A phenylalanine sits in an exposed loop of this protein, a large greasy ring where a binder can reach it. Around it are small hydrophobic residues, and beyond those lies a scatter of charge: lysines on one side, acids on the other. The protein is a LytTR family transcriptional regulator DNA-binding domain-containing protein from Cohnella, and the binder is an antibody Fv with a heavy and a light chain.

Target sequence: MWLSVTRDQEGRSGLLNVSIEDVLYLESDFEKWVRVHTREEHFYIAGTLIYWTNAFQAAGHAFQKVDRNIVVHEPKIKRLDPVFAMAYFDCEIDKHAKKITLAQKYYKELVRKAGQHELTIMIAAAT

Starting antibody, heavy then light chain: VH: EVQLVESGGGLVKPGGSLKLSCAASGFTVSNELMSWVRQTPEKRLEWVAMIRPNSSDKYYPDSVKGRFTISRDNAKNTLYLQMSSLRSEDTAMYYCARLLYLRGYDYWGQGTLVTVSA VL: DIQMTQSPASQSASLGESVTITCLASQTILNVLAWYQQKPGKSPQLLIYAASKLYDGVPSRFSGSGSGTKFSFKISSLQAEDFVSYYCQQAQGGTVTFGGGTKLEIK

A model of the two together, with the target as the first chain:
Amino acid sequence: MWLSVTRDQEGRSGLLNVSIEDVLYLESDFEKWVRVHTREEHFYIAGTLIYWTNAFQAAGHAFQKVDRNIVVHEPKIKRLDPVFAMAYFDCEIDKHAKKITLAQKYYKELVRKAGQHELTIMIAAAT
Amino acid sequence: EVQLVESGGGLVKPGGSLKLSCAASGFTVSNELMSWVRQTPEKRLEWVAMIRPNSSDKYYPDSVKGRFTISRDNAKNTLYLQMSSLRSEDTAMYYCARLLYLRGYDYWGQGTLVTVSA
Amino acid sequence: DIQMTQSPASQSASLGESVTITCLASQTILNVLAWYQQKPGKSPQLLIYAASKLYDGVPSRFSGSGSGTKFSFKISSLQAEDFVSYYCQQAQGGTVTFGGGTKLEIK
Repeated sequence: MWLSVTRDQEGRSGLLNVSIEDVLYLESDFEKWVRVHTREEHFYIAGTLIYWTNAFQAAGHAFQKVDRNIVVHEPKIKRLDPVFAMAYFDCEIDKHAKKITLAQKYYKELVRKAGQHELTIMIAAAT
Repeated sequence: EVQLVESGGGLVKPGGSLKLSCAASGFTVSNELMSWVRQTPEKRLEWVAMIRPNSSDKYYPDSVKGRFTISRDNAKNTLYLQMSSLRSEDTAMYYCARLLYLRGYDYWGQGTLVTVSA
Repeated sequence: DIQMTQSPASQSASLGESVTITCLASQTILNVLAWYQQKPGKSPQLLIYAASKLYDGVPSRFSGSGSGTKFSFKISSLQAEDFVSYYCQQAQGGTVTFGGGTKLEIK
């Protein structure tokens, strides 16, 4: 399944397609656009985080709101940081690793899912 | 290339206020765990403020809580430390630093000196 | 807060010798521990993270070890530039605390 995105906020760069399987998370800047993050770069789509969360969930993709401005592709999470409630998308973390913040209730939910084997997540406190 | 440049330090009387700035280049401040860390005249290192990426969640040790406020301006890629009710024990070199993977500070600025003296 | 007790506060050594610096945590911590070098007039520089992993570009004569409450930092084959100050740091529990520092002086 493909998502049509642009490289700029205003759509002047034109459309290109990104596989939903490459999407790590969505981010809002509290304007009318949404930033789409893949492992190496980011893109833009119009609309709201709520709209896209509903659309992805209705299409059977496991996207979840985890902070006011962040919707994550939940199976892409590989590590949790219990100290600052952060999530990472790689098992080996370097200075370029993408990361997101989690509100406390969503951090606790992800820990619960990891403990129940619903997700394969490494918690940094266990390494 | 990553650079962090602090400014705004100086001499201030007890009870006074001062605002420090940290201009960042080579990365986006709002995407990183950013801190202010100070070094006292006795050479002790003390963390004094932290701000999480993408949100305004802020953390302080008890020694400065209620007196110091960390903030950032995403458009200017700049981190701030607003200090108020300054005391002589706040005299220190103040560093802006980026926390790598919550394990250590991989980039530090050169520091800006704050002296609180009557 | 987790307090870090660093020892010794100062140490004298000769070129080519090895030295070991210790940090004791006030409670058990995970491997969220870092070691820094600070040259006079400069900001601290990261040497070791995750208790034992070398940061990029750090010479292999620097090493770290330990777990729980006791962590050690070793410099093998001391060079002239190594006679500066060293600090440990933990970042567990939502706070960051540093050791008191160790000044390494040439004999």

Residues are numbered sequentially along each chain. The structures and the verdicts here are both computed: they report how a prediction model sees the interface, and nothing was measured at the bench.

That phenylalanine is target F84. In the starting design, heavy L33, M50, R52, Y59 and L99 all pack against it. Heavy E32 forms a salt bridge with target K99, heavy L100 lies on target K95, and heavy Y101 covers target Y88 and I93. This design is the first current lead.

## Round 1: heavy L33V/R52I/R98Y/Y101M

Heavy L33 (CDR-H1) packs on target F84. Heavy R52 (CDR-H2) does too, while its side chain hydrogen-bonds to the backbone of F84 and L102. In CDR-H3, R98 only grazes target K95, and Y101 packs on Y88 and I93. Is there any predicted binding penalty from the four substitutions together?

Yes, a penalty is predicted, and the current lead stays. The model settles on no trustworthy placement for the variant, so there are no new contacts to read. One likely factor is R52I, since isoleucine's side chain cannot hydrogen-bond.

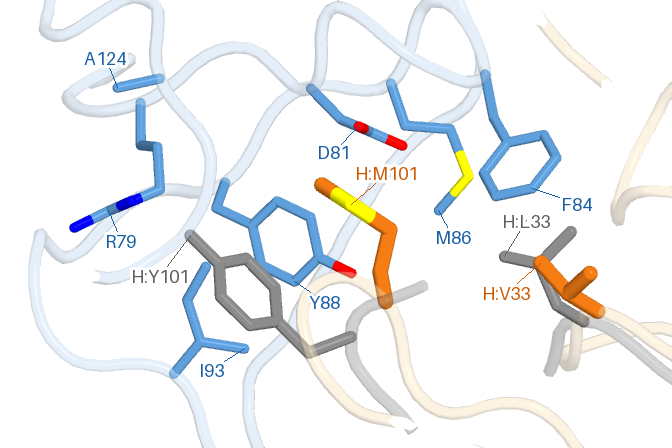
Close-up of heavy Y101M and L33V, with old side chains in gray, new ones in orange and target residues R79, D81, F84, M86, Y88, I93 and A124 in blue. These views use one predicted model apiece and draw its polar contacts as dashes; the description keeps to bonds found in a majority of the models.

## Round 2: heavy S55E/light N31D

Heavy S55 (CDR-H2) lightly touches target D67 and T101. Light N31 (CDR-L1) grazes target T127. After both become acidic, how well is the binder expected to bind?

Probably less well than before, so the lead is unchanged. The new side chains have no reliable modelled position. A plausible reason is that heavy E55 brings negative charge close to target D67, which is also negative.

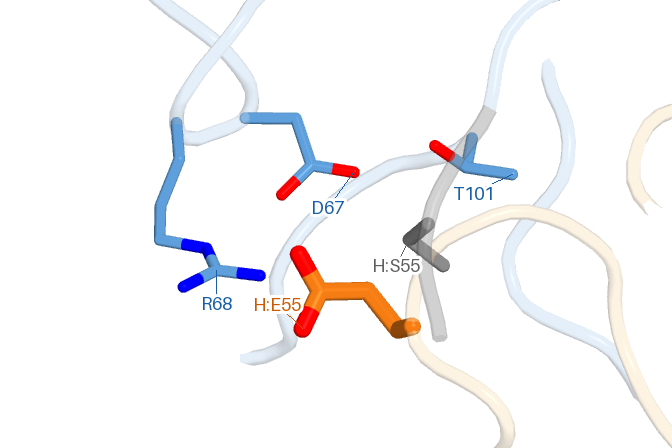
Close-up of heavy S55E beside target residues D67, R68 and T101.

## Round 3: heavy L99I/L102K

Both positions are in CDR-H3. L99 packs on target F84, while L102 makes no steady contact with the target. How does the pair compare with the current lead?

It is predicted to underperform, and the lead stands. The model again offers no dependable pose. L99I keeps a greasy side chain of the same size, whereas L102K adds a positive charge; the contacts don't show which one matters.

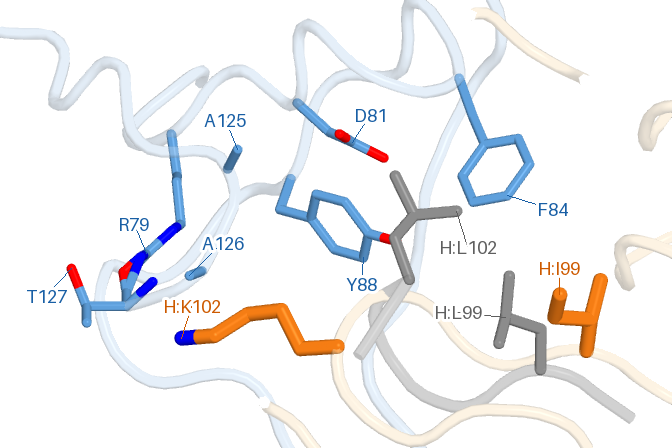
Close-up of heavy L102K and L99I with target residues R79, D81, F84, Y88, A125, A126 and T127.

## Round 4: heavy R52M/P53M/R98F/Y101K

R52 still holds the backbone of target F84 and L102, and its neighbor P53 packs on M86 and T101. R98 brushes K95, and Y101 covers Y88 and I93. Is this version a better binder than the current lead?

No, it is predicted to be a poorer one, and it is set aside. No new contacts can be read with confidence. Y101K may contribute, because it trades an aromatic ring for a charged chain against target Y88 and I93.

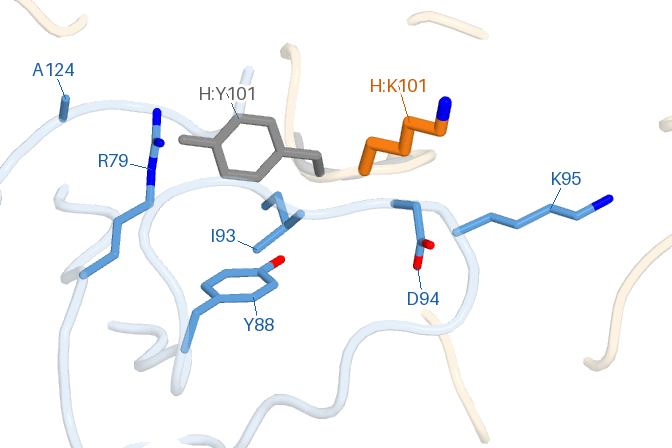
Close-up of heavy Y101K with target residues R79, Y88, I93, D94, K95 and A124.

## Round 5: light G94T/V96L

Both substitutions are in CDR-L3. G94 skims target V83, and V96 has no steady target contact. Is a binding penalty predicted?

None; a large gain is predicted instead, and both substitutions carry forward into a new lead. Light T94 now packs on target F84, while L96 still touches nothing steadily. The pose also shifts, and heavy N54 gains hydrogen bonds to N69 and T101 and packs on T101. Threonine probably helps by offering a side chain where glycine has none, but the two changes were not separated.

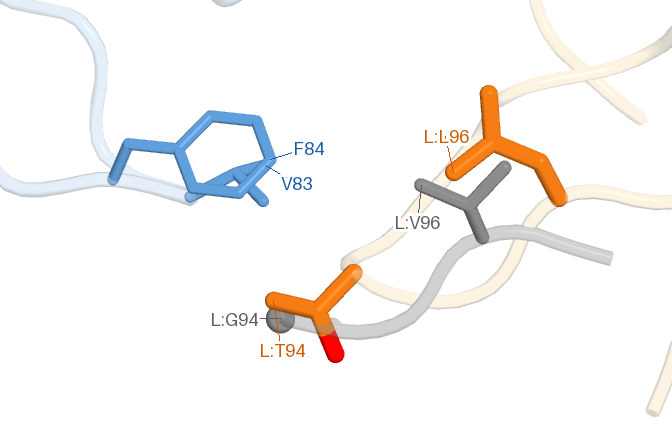
Close-up of light G94T and V96L with target residues V83 and F84.

## Round 6: heavy S30Y/G104P/light A91G/G93T

Heavy S30 (CDR-H1), heavy G104 (CDR-H3) and light A91 (CDR-L3) have no steady target contact. Light G93 lightly touches V83 and F84. With all four replaced, how well should the design bind?

Probably better than before, and all four join the lead. Heavy Y30 reaches the edge of target E27 and N69, and light T93 still grazes V83. P104 and G91 remain without steady contacts. The clearer gains are elsewhere: heavy R103 packs on V83 and light L30 packs on A125. The contacts don't reveal which substitution brought these about.

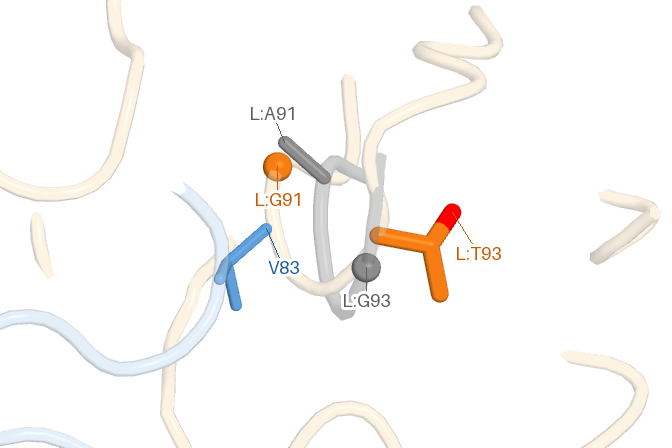
Close-up of light G93T and A91G with target residue V83.

## Round 7: heavy R98S/light T94M

In the current lead, the side chain of heavy R98 hydrogen-bonds to the backbone of target K95, and light T94 packs on F84. How does the double substitution measure up?

It is predicted to fall far short of the lead, which is kept. Light M94 packs on both V83 and F84, so contact there is not lost. Heavy S98 has no steady contact, and its much shorter side chain likely gives up the hold on K95.

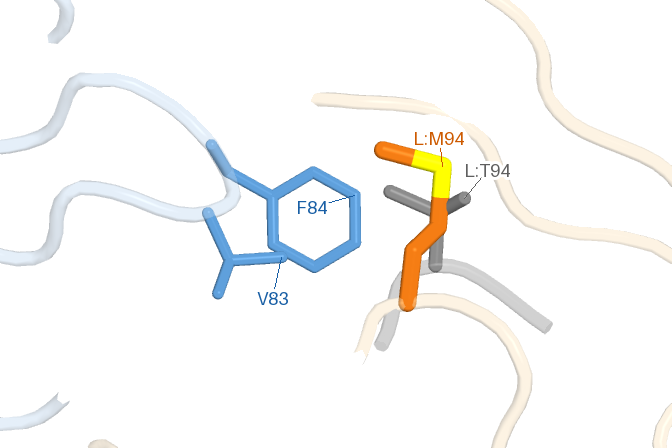
Close-up of light T94M with target residues V83 and F84.

## Round 8: heavy P53K/light L30M/N31R/Y55S

Heavy P53 packs on target M86 and T101, and light L30 on A125. Light N31 and Y55 touch T127 and K95 only lightly. Is the fourfold variant the better binder?

No, it is predicted to be much poorer, and the lead holds. There is no pose reliable enough to show new contacts. Heavy K53 and light R31 both add positive charge, and K53 probably sits poorly near the target's own lysines.

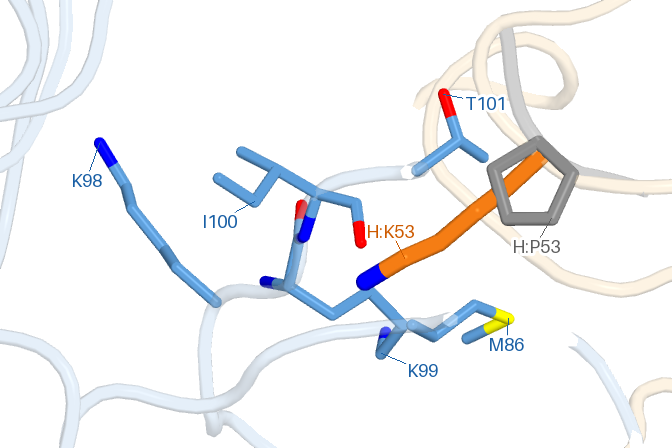
Close-up of heavy P53K, laid onto the earlier design's pose, with target residues M86, K98, K99, I100 and T101.

## Round 9: heavy L100E/Y101W

Heavy L100 packs on target K95. Heavy Y101 now spans R79, Y88, I93 and A124. Does swapping both carry a predicted cost?

Yes, a penalty is predicted, so neither is kept. W101 packs on the same residues as the tyrosine did. E100 only lightly touches D94, K95 and K99. Opposite charge should suit the lysines, but D94 is also negative, which may blunt the benefit.

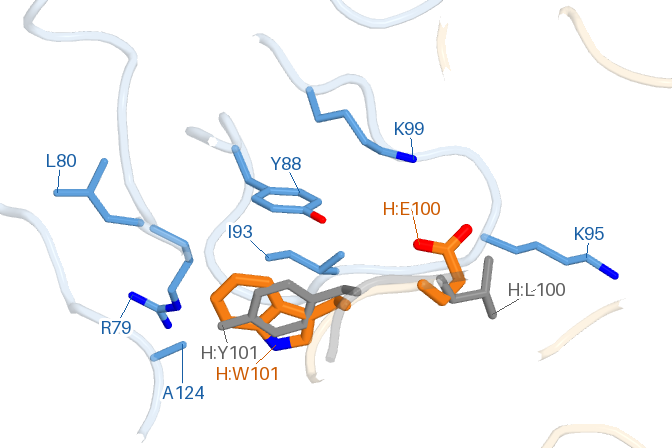
Close-up of heavy Y101W and L100E with target residues R79, L80, Y88, I93, K95, K99 and A124.

## Round 10: heavy R103Y/light Q92M

Heavy R103 forms a salt bridge with target D81 and packs on V83 and F84. Light Q92 just reaches V83. What should happen to binding after both change?

It probably becomes much weaker, and the lead is retained. Heavy Y103 keeps a hydrogen bond to D81 and packs on D81, V83 and F84, while light M92 still only grazes V83. Heavy N54 loses its hydrogen bonds to N69 and T101, and heavy Y101 comes off A124. The likely cost at 103 is the positive charge that paired with D81.

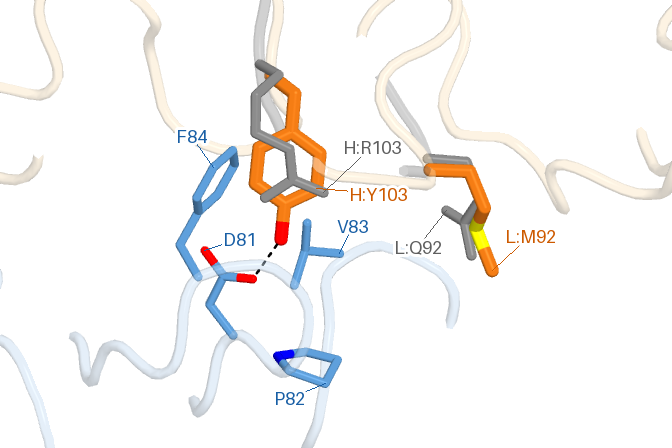
Close-up of heavy R103Y and light Q92M with target residues D81, P82, V83 and F84.

## Round 11: heavy V29F/N31T

Both flank Y30 in CDR-H1. V29 has no steady target contact, and N31 barely reaches K99. How does this pair compare with the current lead?

It is predicted to outperform it, and both substitutions are carried forward. F29 and T31 touch the target no more than their predecessors did. The change shows at heavy Y30, which now hydrogen-bonds to E27 and R35 and packs on E27. In exchange, R52 stops packing on F84 and N54 loses its bond to N69. The new neighbors may help settle Y30, though the contacts don't prove it.

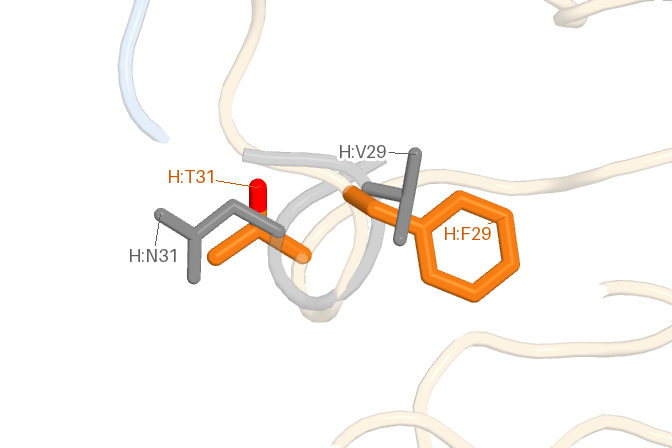
Close-up of heavy N31T and V29F, with no target residue close enough to be drawn.

## Round 12: heavy P53I/R98E/light Y49K/T93D

Heavy P53 packs on M86 and T101, and heavy R98 holds the backbone of K95 despite lying near the like-charged K99. Light Y49, in the framework, and light T93 skim I93 and V83. Is this version the better binder?

No, it is predicted to be poorer, and the lead remains. Heavy I53 keeps M86 and T101 and adds K99, and light D93 still skims V83. Heavy E98 and light K49 have no steady contact. Heavy T31's backbone gains a hydrogen bond to K99, but Y30 leaves E27 for R35, and L33 leaves F84 for K99. The lost hold of R98 on K95 is one plausible cause among several.

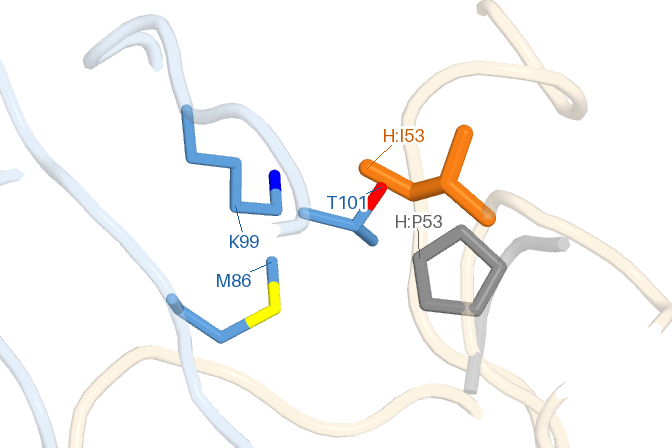
Close-up of heavy P53I with target residues M86, K99 and T101.

## Round 13: heavy Y30F/L102A

Heavy Y30 hydrogen-bonds to E27 and R35 and packs on E27. Heavy L102 lightly touches A124 and A125. Is there a predicted penalty for trimming both?

Yes, and a large one, so the lead stays. F30 still packs on E27 but, without tyrosine's hydroxyl, makes neither hydrogen bond. A102 loses its contact, and heavy Y101 no longer packs on A124. The missing hydroxyl is a likely contributor, though L102A may share the blame.

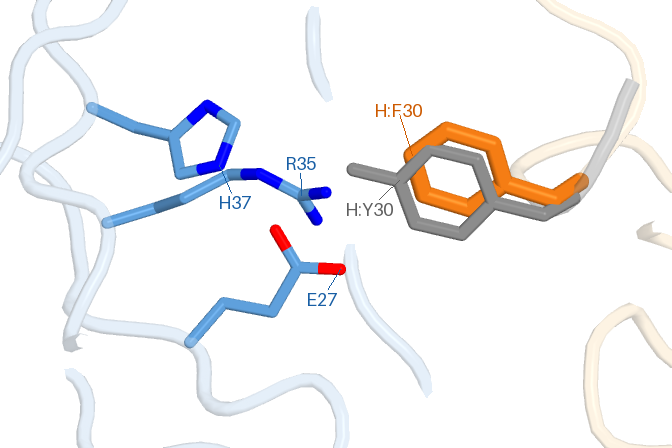
Close-up of heavy Y30F with target residues E27, R35 and H37.

## Round 14: heavy L33Q/R52Y/D106G/Y107W

Heavy L33 packs on F84 and M86. The side chain of heavy R52 bonds to the backbone of F84, A85 and L102, and packs on T101. Heavy D106 and Y107 lightly touch K95. After all four change, how well should the antibody bind?

Probably much less well than before, and the lead is untouched. The model gives no placement firm enough to read. L33Q likely hurts by setting a polar side chain against greasy F84 and M86.

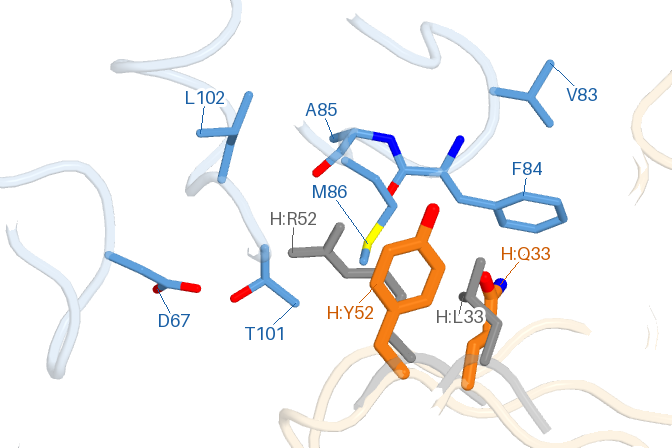
Close-up of heavy R52Y and L33Q, laid onto the earlier design's pose, with target residues D67, V83, F84, A85, M86, T101 and L102.

## Round 15: heavy P53A/L100F/R103K/light D56I

Heavy P53 packs on M86 and T101, heavy L100 on K95, and heavy R103 on V83 and F84 while pairing with D81. Light D56 (CDR-L2) forms a salt bridge with K95. How does the set compare with the current lead?

It is predicted to do far worse, and none of it is kept. Heavy K103 preserves its predecessor's contacts, F100 spreads over I93, D94 and K95, and Y101 gains a hydrogen bond to R79. Against that, A53 only grazes T101, R52 lets go of A85, and light Y55 comes off K95. Light I56 touches nothing steadily, and its lack of charge, which ends the salt bridge, probably matters.

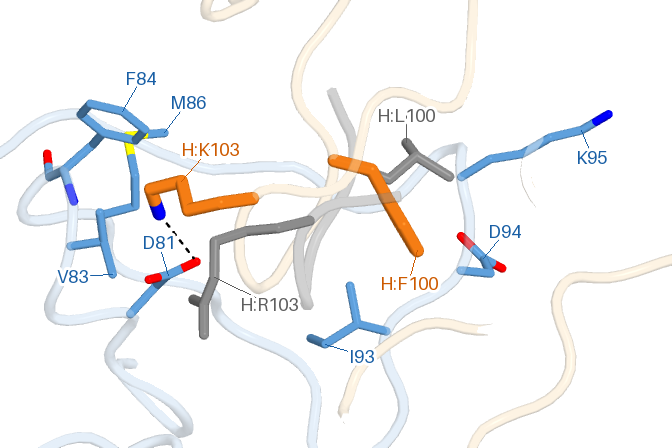
Close-up of heavy R103K and L100F with target residues D81, V83, F84, M86, I93, D94 and K95.

## Where the design ends up

The overall best is the lead from round 11, predicted to bind far better than the start. It carries heavy V29F/S30Y/N31T/G104P and light A91G/G93T/G94T/V96L.

Final antibody, heavy then light chain: VH: EVQLVESGGGLVKPGGSLKLSCAASGFTFYTELMSWVRQTPEKRLEWVAMIRPNSSDKYYPDSVKGRFTISRDNAKNTLYLQMSSLRSEDTAMYYCARLLYLRPYDYWGQGTLVTVSA VL: DIQMTQSPASQSASLGESVTITCLASQTILNVLAWYQQKPGKSPQLLIYAASKLYDGVPSRFSGSGSGTKFSFKISSLQAEDFVSYYCQQGQTTTLTFGGGTKLEIK

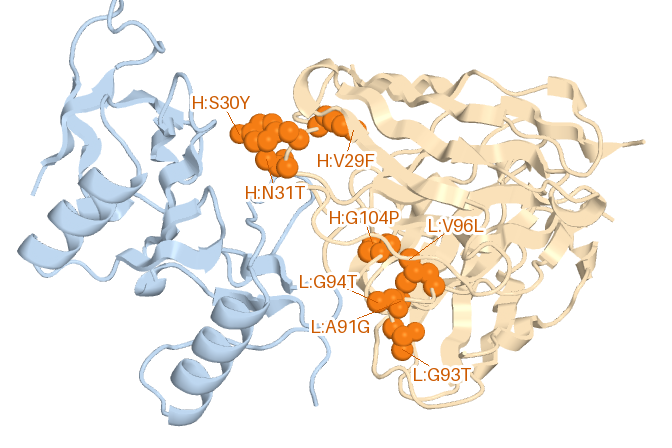
The whole final complex, target in pale blue and binder in pale orange, with the side chains that differ from the start shown as orange spheres.

## What this target seems to want

The predictions favor a greasy cradle around target F84, built from heavy L33, M50, Y59 and L99, with light T94 closing the other side. M50 and Y59 were never varied. Every replacement tried at L33 and L99 came in a group predicted to be worse.

Heavy R52 looks best as a long side chain that can hydrogen-bond to the target's backbone; isoleucine, methionine and tyrosine all appeared in losing groups. Heavy R98 has a similar role at K95, and no substitute there fared well. Heavy P53 favors a compact, uncharged fit on M86 and T101, though isoleucine kept those contacts and its group still lost.

An aromatic residue suits heavy 101, with tyrosine the safest choice. Tyrosine also suits heavy 30, where its hydroxyl appears useful near E27 and R35.

Charge should be matched: heavy R103 to D81, heavy E32 to K99, light D56 to K95, and light K53 to E92. Avoid adding acid near D67 or lysine at heavy 53. Because substitutions were always tried in groups, these remain leanings, not proof about any single residue.